Student: The target is an HPr family phosphocarrier protein from Lachnospiraceae: MKKRPKSRKDAENMISLPLKFDEVESVEEFVNMVKRLDYDVDVKIGQCVFDAKSLMSVLMIAGNPDAVVEAHTNDIEAFKKKFKDYLQ

The starting nanobody, numbered sequentially, is: QVQLQESGGGLVQAGGSLRLSCAASGYTDSFDGMAWYRQAPGKEREFVAAIALDGSTKYADSVKGRFTISRDNAKNTVYLQMNSLKPEDTAVYYCAAILERREVVIIYWGQGTQVTVSS

Predicted starting complex, target first:
């Protein structure tokens, strides 16, 4: 698992959304959907930031109640709609 | 057709050890990652340990220092050495094998093996 370097533009275009997986098997579907996005998506637990396009990273945090997702997009409502099954 | 088969579960007294194995068949190349998860009755399946193709590992905090994950790439097999077992380690343990491609990721899951740790 590898942390991704922070970018200064991330803070201006992101909100943190609580992340939830009803089943661990849902992680595969989530990562597949994220990998097809043309923008970056992070998963965070406290101060630790991981690439949501990395299956190994998302698998490790699946089931952690403190996990949040941050999508690097100006259209957060489209992200929320597309990923509603994985948000609390 | 990829299939994963766990083995090595059983009943053990607290403080004891078990070694789980998970062999993959139906795939001739190495997986990008292999992992162990566990599920206790009434709880969600939780992460235990993972090992990447480059040999790097990650462990849940609850098992660090007690469990060791390893893999044999030639046999497409992953192992979990579980030492100093506690009753709270009681669960069904699931093996996972991971293929990561540029635009898709695939996880194969095993059927699970029961580990029971008695006081």
């Amino acid at each position: 698992m590898k942390k991704r370097p922070k970018s200064r533009k991330d803070a201006e275009n992101m909100i943190s959304l609580p992340l939830k997986f009803d089943e661990v098997e849902s992680v595969e579907e989530f990562v597949n959907m994220v990998k097809r996005l043309d923008y970056d998506v992070d998963v965070k637990i406290g101060q630790c930031v991981f690439d949501a396009k990395s299956l190994m990273s998302v698998l490790m945090i699946a089931g952690n109640p403190d996990a949040v997702v941050e999508a690097h997009t100006n259209d957060i409502e489209a992200f929320k709609k597309k990923f509603k099954d994985y948000l609390q | 057709q990829v299939q994963l088969q766990e083995s090595g579960g059983g009943l053990v007294q607290a403080g004891g050890s078990l070694r789980l194995s998970c062999a993959a068949s139906g795939y001739t190349d190495s997986f990008d990652g292999m992992a162990w998860y566990r599920q206790a009755p009434g709880k969600e399946r939780e992460f235990v340990a993972a090992i990447a193709l480059d040999g790097s590992t990650k462990y849940a905090d609850s098992v660090k220092g007690r469990f060791t994950i390893s893999r044999d790439n030639a046999k497409n097999t992953v192992y979990l050495q579980m030492n100093s077992l506690k009753p709270e380690d009681t669960a069904v343990y699931y093996c996972a094998a991971i293929l990561e491609r540029r635009e898709v990721v695939i996880i194969y899951w095993g059927q699970g093996t029961q580990v029971t740790v008695s006081s």

Tutor: All structures and binding effects here are predicted rather than measured.

Student: Is the nanobody's R102E variant a stronger or weaker binder than the start?

Tutor: Neither; it is predicted to bind about equally. R102, in CDR3, only grazes target K35. Glutamate might complement that lysine, but the variant has no reliable pose to show it. The start remains the current lead.

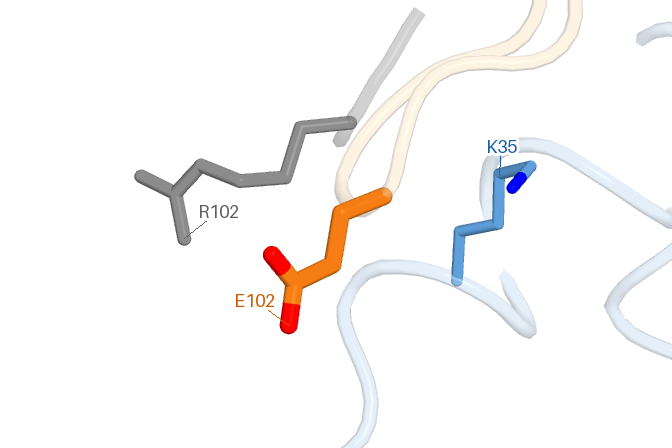
R102E near target K35, with the old side chain gray, the new one orange and the target blue. Each close-up shows one of several predicted models, with close polar atoms joined by dashes; only those that persist from model to model count as bonds in the text.

Student: How does E100Y change affinity?

Tutor: It is predicted to lower it. E100 in CDR3 rests against target L55. Tyrosine cannot be placed confidently, so a poor fit for its ring is only an inference.

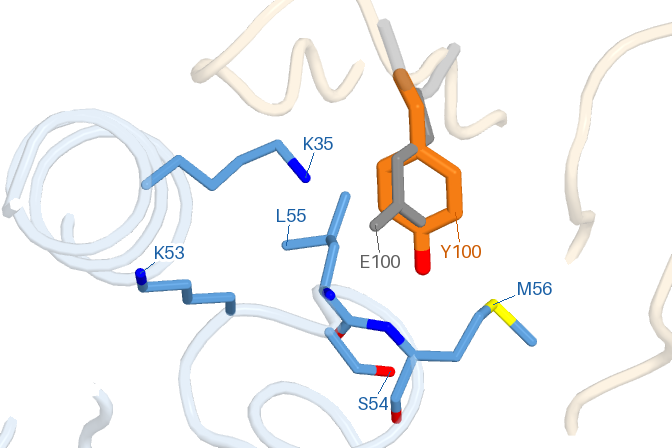
E100Y overlaid on the earlier pose, near target L55 and M56.

Student: Tell me what V105K does to affinity.

Tutor: Lowers it, by prediction. V105 in CDR3 nestles against target V31, K35 and L55, and its backbone hydrogen-bonds to target N32. Lysine's placement is uncertain, but a positive charge plausibly suits neither the hydrophobic residues nor the neighboring lysine.

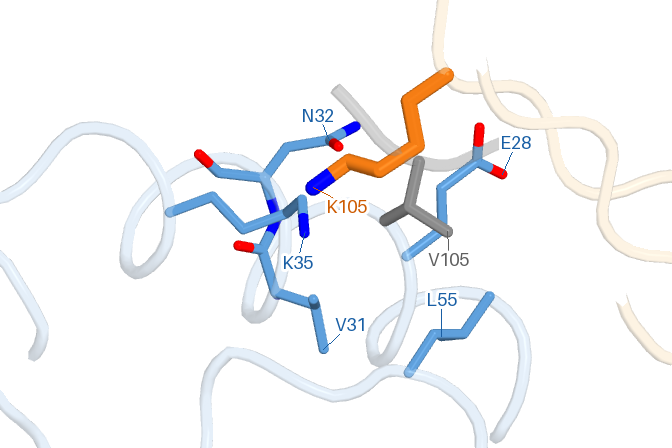
V105K overlaid on the earlier pose, near target V31, N32, K35 and L55.

Student: Is A52L with I107P an improvement or a regression?

Tutor: A predicted regression, with no dependable pose. A52 in CDR2 brushes target M56, while I107 in CDR3 contacts target E28, L55 and L59. Proline could disrupt this position's backbone hydrogen bond to target E28, though either mutation may be responsible.

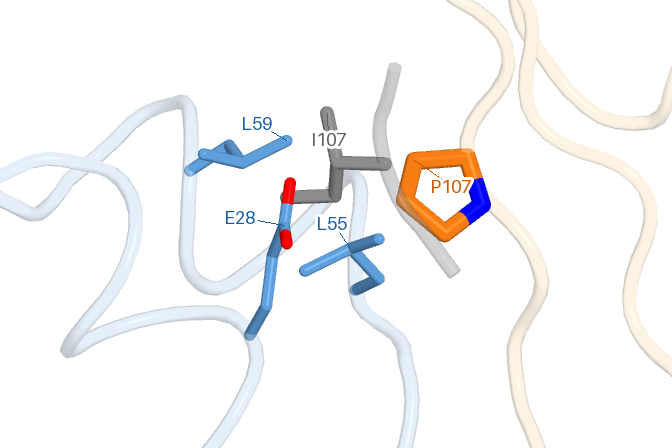
I107P with target E28, L55 and L59.

Student: Is the I98E variant stronger or weaker than the current lead?

Tutor: Neither; modelled binding is similar, so it is not kept. I98 in CDR3 touches target L55, M56 and L59. Glutamate retains the first two, and framework Y37 loses target V24. The contacts don't explain why a charge is tolerated on this hydrophobic patch.

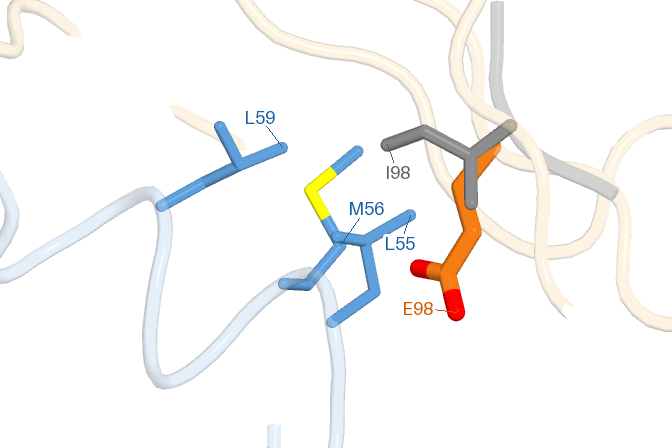
I98E with target L55, M56 and L59.

Student: How does R101H change affinity?

Tutor: It is expected to leave it about unchanged. R101 in CDR3 skims target K35, and histidine makes no lasting contact, so there was probably little to lose.

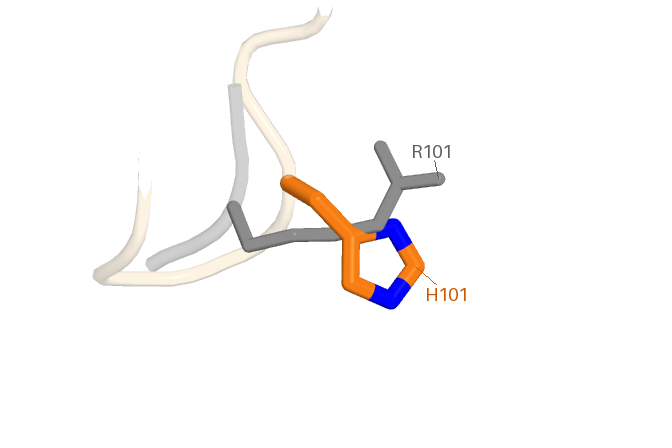
R101H, with no target residue close enough to draw.

Student: Tell me what E103S does to affinity.

Tutor: Raises it, in the prediction, and this variant becomes the current lead. E103 in CDR3 lightly touches target N32, K35 and R36; serine stays marginally in touch with the first two. These contacts don't explain the gain, since an acid would ordinarily suit basic neighbors.

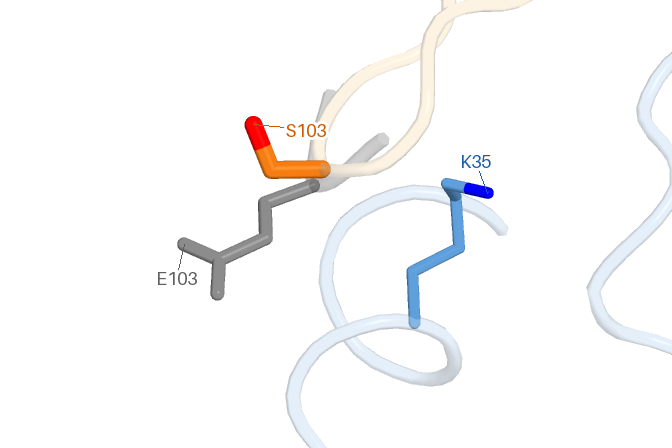
E103S with target K35.

Student: Is adding E100S an improvement or a regression?

Tutor: A large predicted regression. In the current lead, E100 lies against target L55 and also hydrogen-bonds to the backbone of target L55 and M56. Serine has no settled pose and is probably too short to make those bonds.

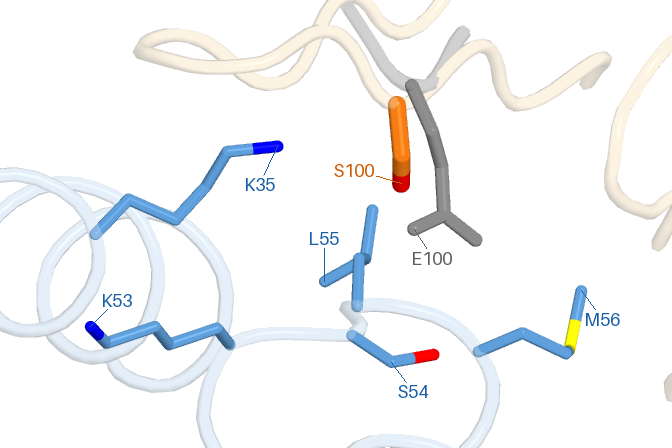
E100S with target S54, L55 and M56.

Student: Does I98M with I107E make a stronger or weaker binder?

Tutor: A far weaker one, as computed, with an uncertain pose. Both isoleucines cover target L55 and L59, and I107 also meets target E28. Glutamate there could sacrifice hydrophobic contact and repel that acid, but its effect cannot be separated from the methionine's.

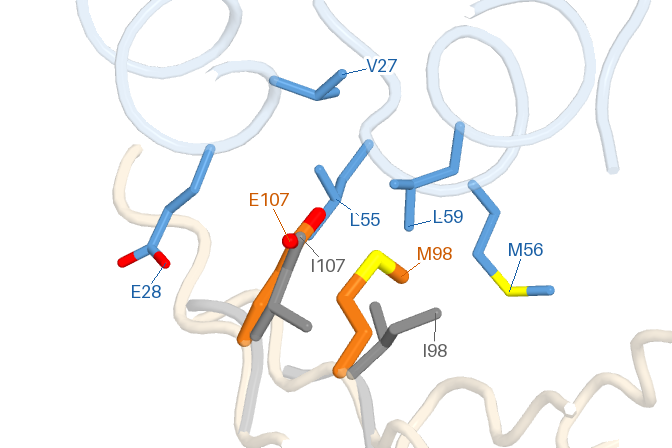
I98M and I107E overlaid on the earlier pose, near target E28, L55, M56 and L59.

Student: How does L99K with V104I change affinity?

Tutor: Predicted affinity falls. Both CDR3 residues make only glancing contact, L99 with target L55 and V104 with target N32 and K35. Neither replacement is reliably placed, and the cause is unclear.

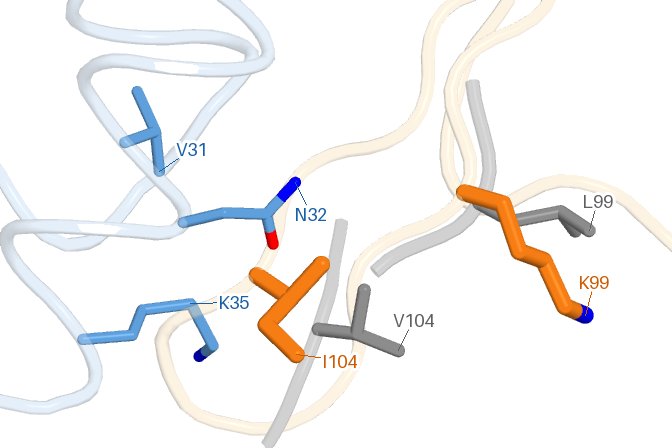
L99K and V104I overlaid on the earlier pose, near target V31, N32 and K35.

Student: Tell me what E100N with R102Q does to affinity.

Tutor: The pair is predicted to lower it. In the current lead, E100 bonds to the target backbone, and R102's backbone hydrogen-bonds to target K35. The new geometry is unresolved; shorter, neutral asparagine may miss glutamate's bonds, though R102Q could contribute.

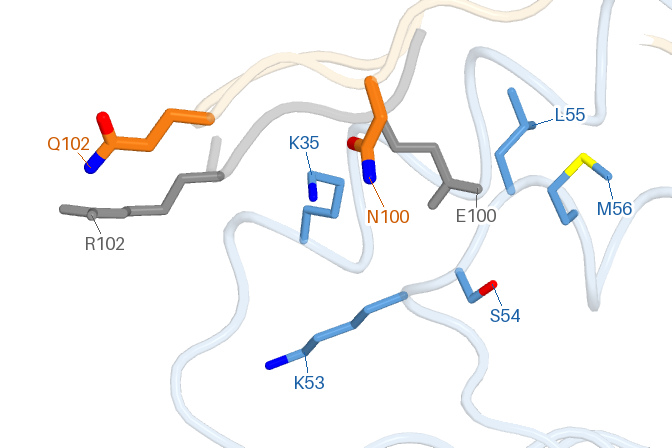
E100N and R102Q with target K35, L55 and M56.

Student: Is D32N with R102Y an improvement or a regression?

Tutor: A regression in modelled binding. The binder's D32, in CDR1, has no consistent target contact, whereas R102 has its bond to target K35. Tyrosine might shift that loop, but without a trustworthy pose or separate variants, neither mutation can be blamed.

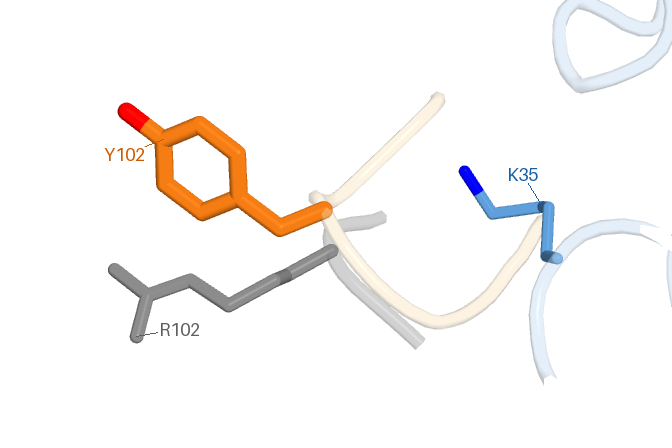
R102Y with target K35.

Student: Is the G33A variant stronger or weaker?

Tutor: Weaker, by prediction. G33 in CDR1 just reaches target M56, and alanine's position is uncertain. Its methyl may restrict the loop without adding useful contact, but that is conjecture.

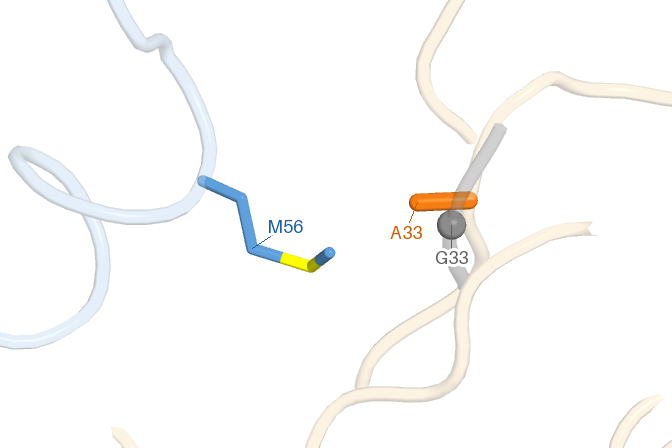
G33A with target M56.

Student: How does E100V change affinity?

Tutor: It is expected to lower it sharply. No clear pose emerges, but valine's side chain cannot hydrogen-bond to the backbone of target L55 and M56. Alongside serine and tyrosine, this suggests the site favors glutamate's combination of reach and carboxylate.

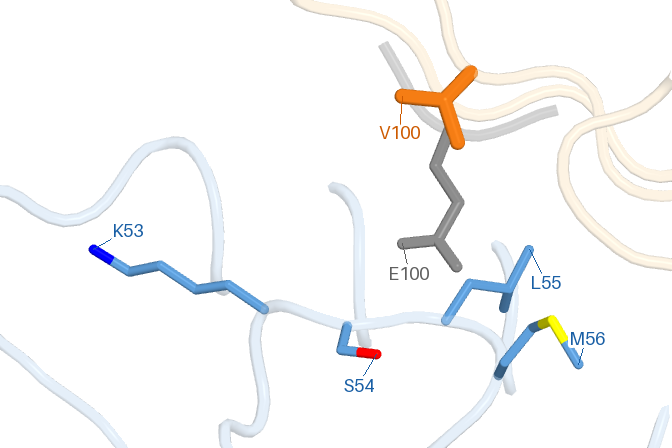
E100V overlaid on the earlier pose, near target S54, L55 and M56.

Student: Tell me what I98L does to affinity.

Tutor: Raises it, as modelled, so I98L joins E103S in the current lead. Leucine keeps the contacts with target L55, M56 and L59, and the binder's A52 now settles against target M56. Moving the side chain's branch outward may let these hydrophobic surfaces fit more closely.

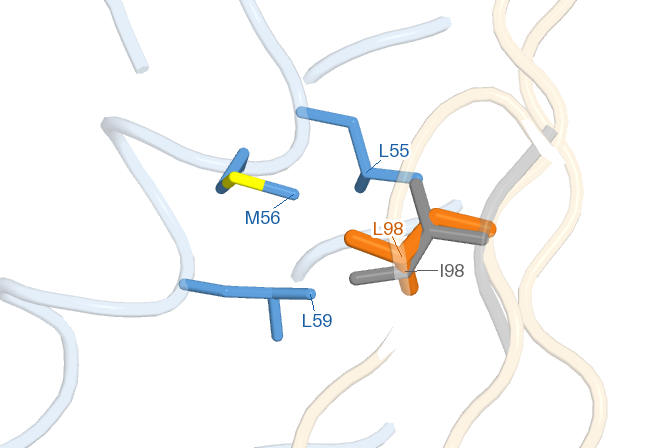
I98L with target L55, M56 and L59.

Student: Is D32S an improvement or a regression?

Tutor: Neither; it is predicted to perform on par and is not kept. Aspartate and serine both only brush target M56 here. Framework Y37 loses its packing against target L59, at no apparent cost.

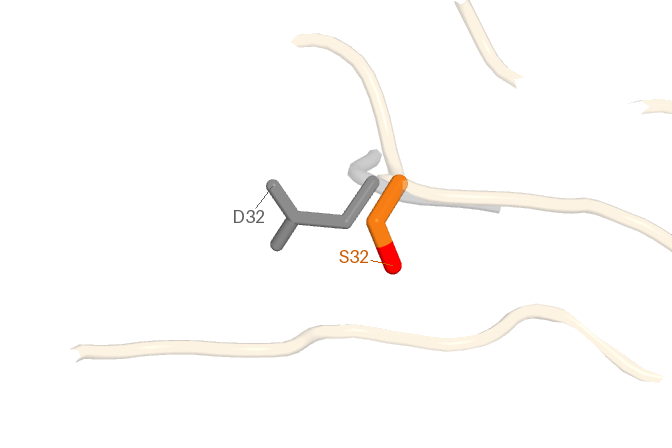
D32S, with no target residue close enough to draw.

Student: Does G33W with V104N make a stronger or weaker binder?

Tutor: A far stronger one, by prediction, and both mutations enter the current lead. Tryptophan lies against target M56, which glycine hardly reached, while the binder's A52 gives up that contact. N104, like valine, only skims target N32 and K35. An aromatic ring against methionine is a plausible source of the gain, but no variant isolates it.

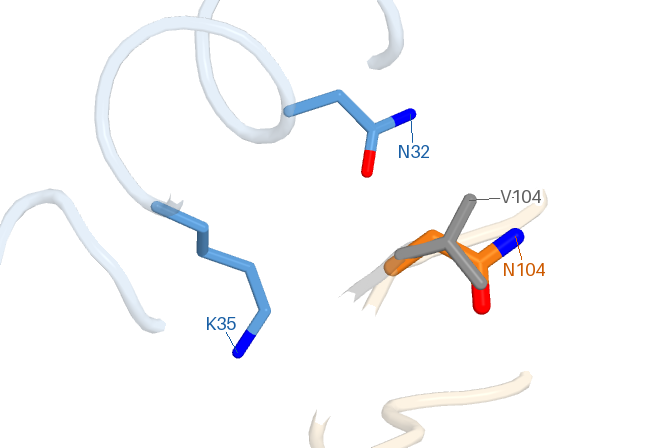
V104N with target N32 and K35.

Student: How does L98K with E100R change affinity?

Tutor: Computed affinity drops steeply, and the pose is unreliable. L98 covers target L55, M56 and L59, and E100 bonds to the adjoining backbone. Lysine may fit that patch poorly, and arginine's side chain donates hydrogen bonds where glutamate's accepts them. Either could matter.

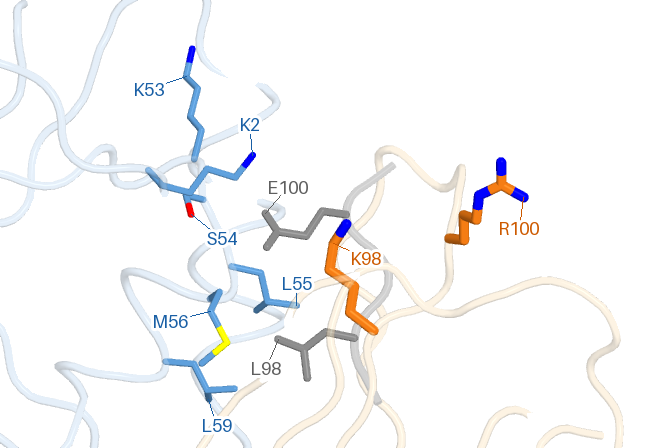
L98K and E100R overlaid on the earlier pose, near target K53, L55, M56 and L59.

Student: Tell me what V105L with I107H does to affinity.

Tutor: Lowers it greatly, in the prediction. V105 and I107 both contact target L55, and their backbones bond to target N32 and E28, respectively. Neither replacement is placed with confidence; a larger leucine, a more polar histidine or both might unseat this stretch of CDR3.

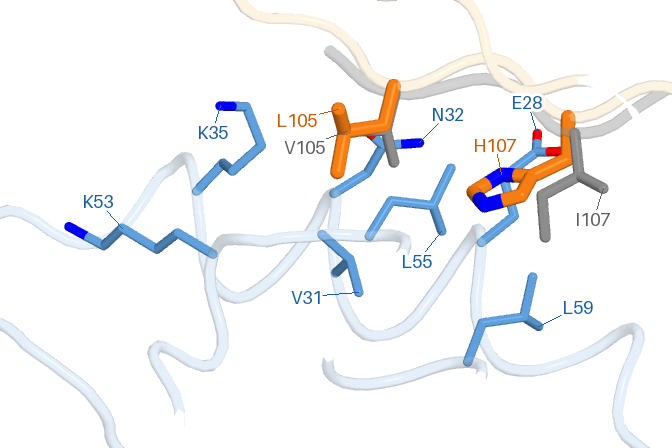
V105L and I107H overlaid on the earlier pose, near target E28, V31, N32, L55 and L59.

Student: Which design is best overall?

Tutor: The one carrying G33W, I98L, E103S and V104N. It has a confidently modelled interface and is predicted to bind far better than the start: QVQLQESGGGLVQAGGSLRLSCAASGYTDSFDWMAWYRQAPGKEREFVAAIALDGSTKYADSVKGRFTISRDNAKNTVYLQMNSLKPEDTAVYYCAALLERRSNVIIYWGQGTQVTVSS

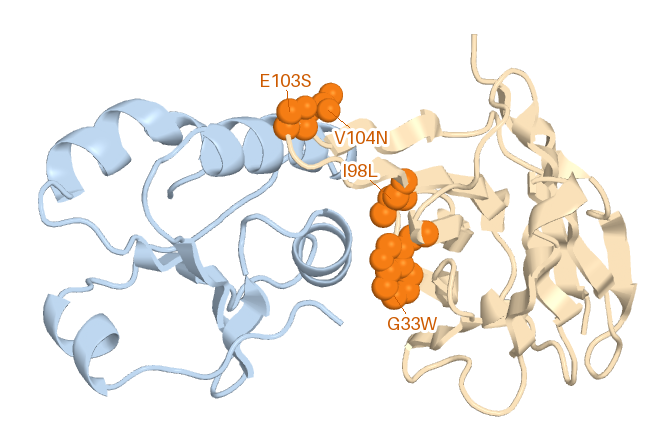
The final complex, with the target pale blue, the binder pale orange and the side chains from G33W, I98L, E103S and V104N as orange spheres.

Student: What does this target want from a binder?

Tutor: The predictions favor hydrophobic cover for target L55, M56 and L59: leucine at binder position 98, isoleucine at 107 and tryptophan at 33, the last seen only together with N104. They favor compact valine at 105, against target V31, and glutamate at 100, bonding to the target backbone. Serine beats glutamate at 103, for unclear reasons.

Around this center, the CDR3 backbone hydrogen-bonds to target E28, N32 and K35. The framework takes part too, though no variant tests it: Y37 meets target L59, F47 meets target M56 and M60, W109 meets target V24, and R45 forms a salt bridge with target E25.

The predictions argue against replacing the binder's E100, and against lysine at 105 or alanine at 33. Proline, glutamate and histidine at 107 also look unfavorable, although each appears only alongside another mutation.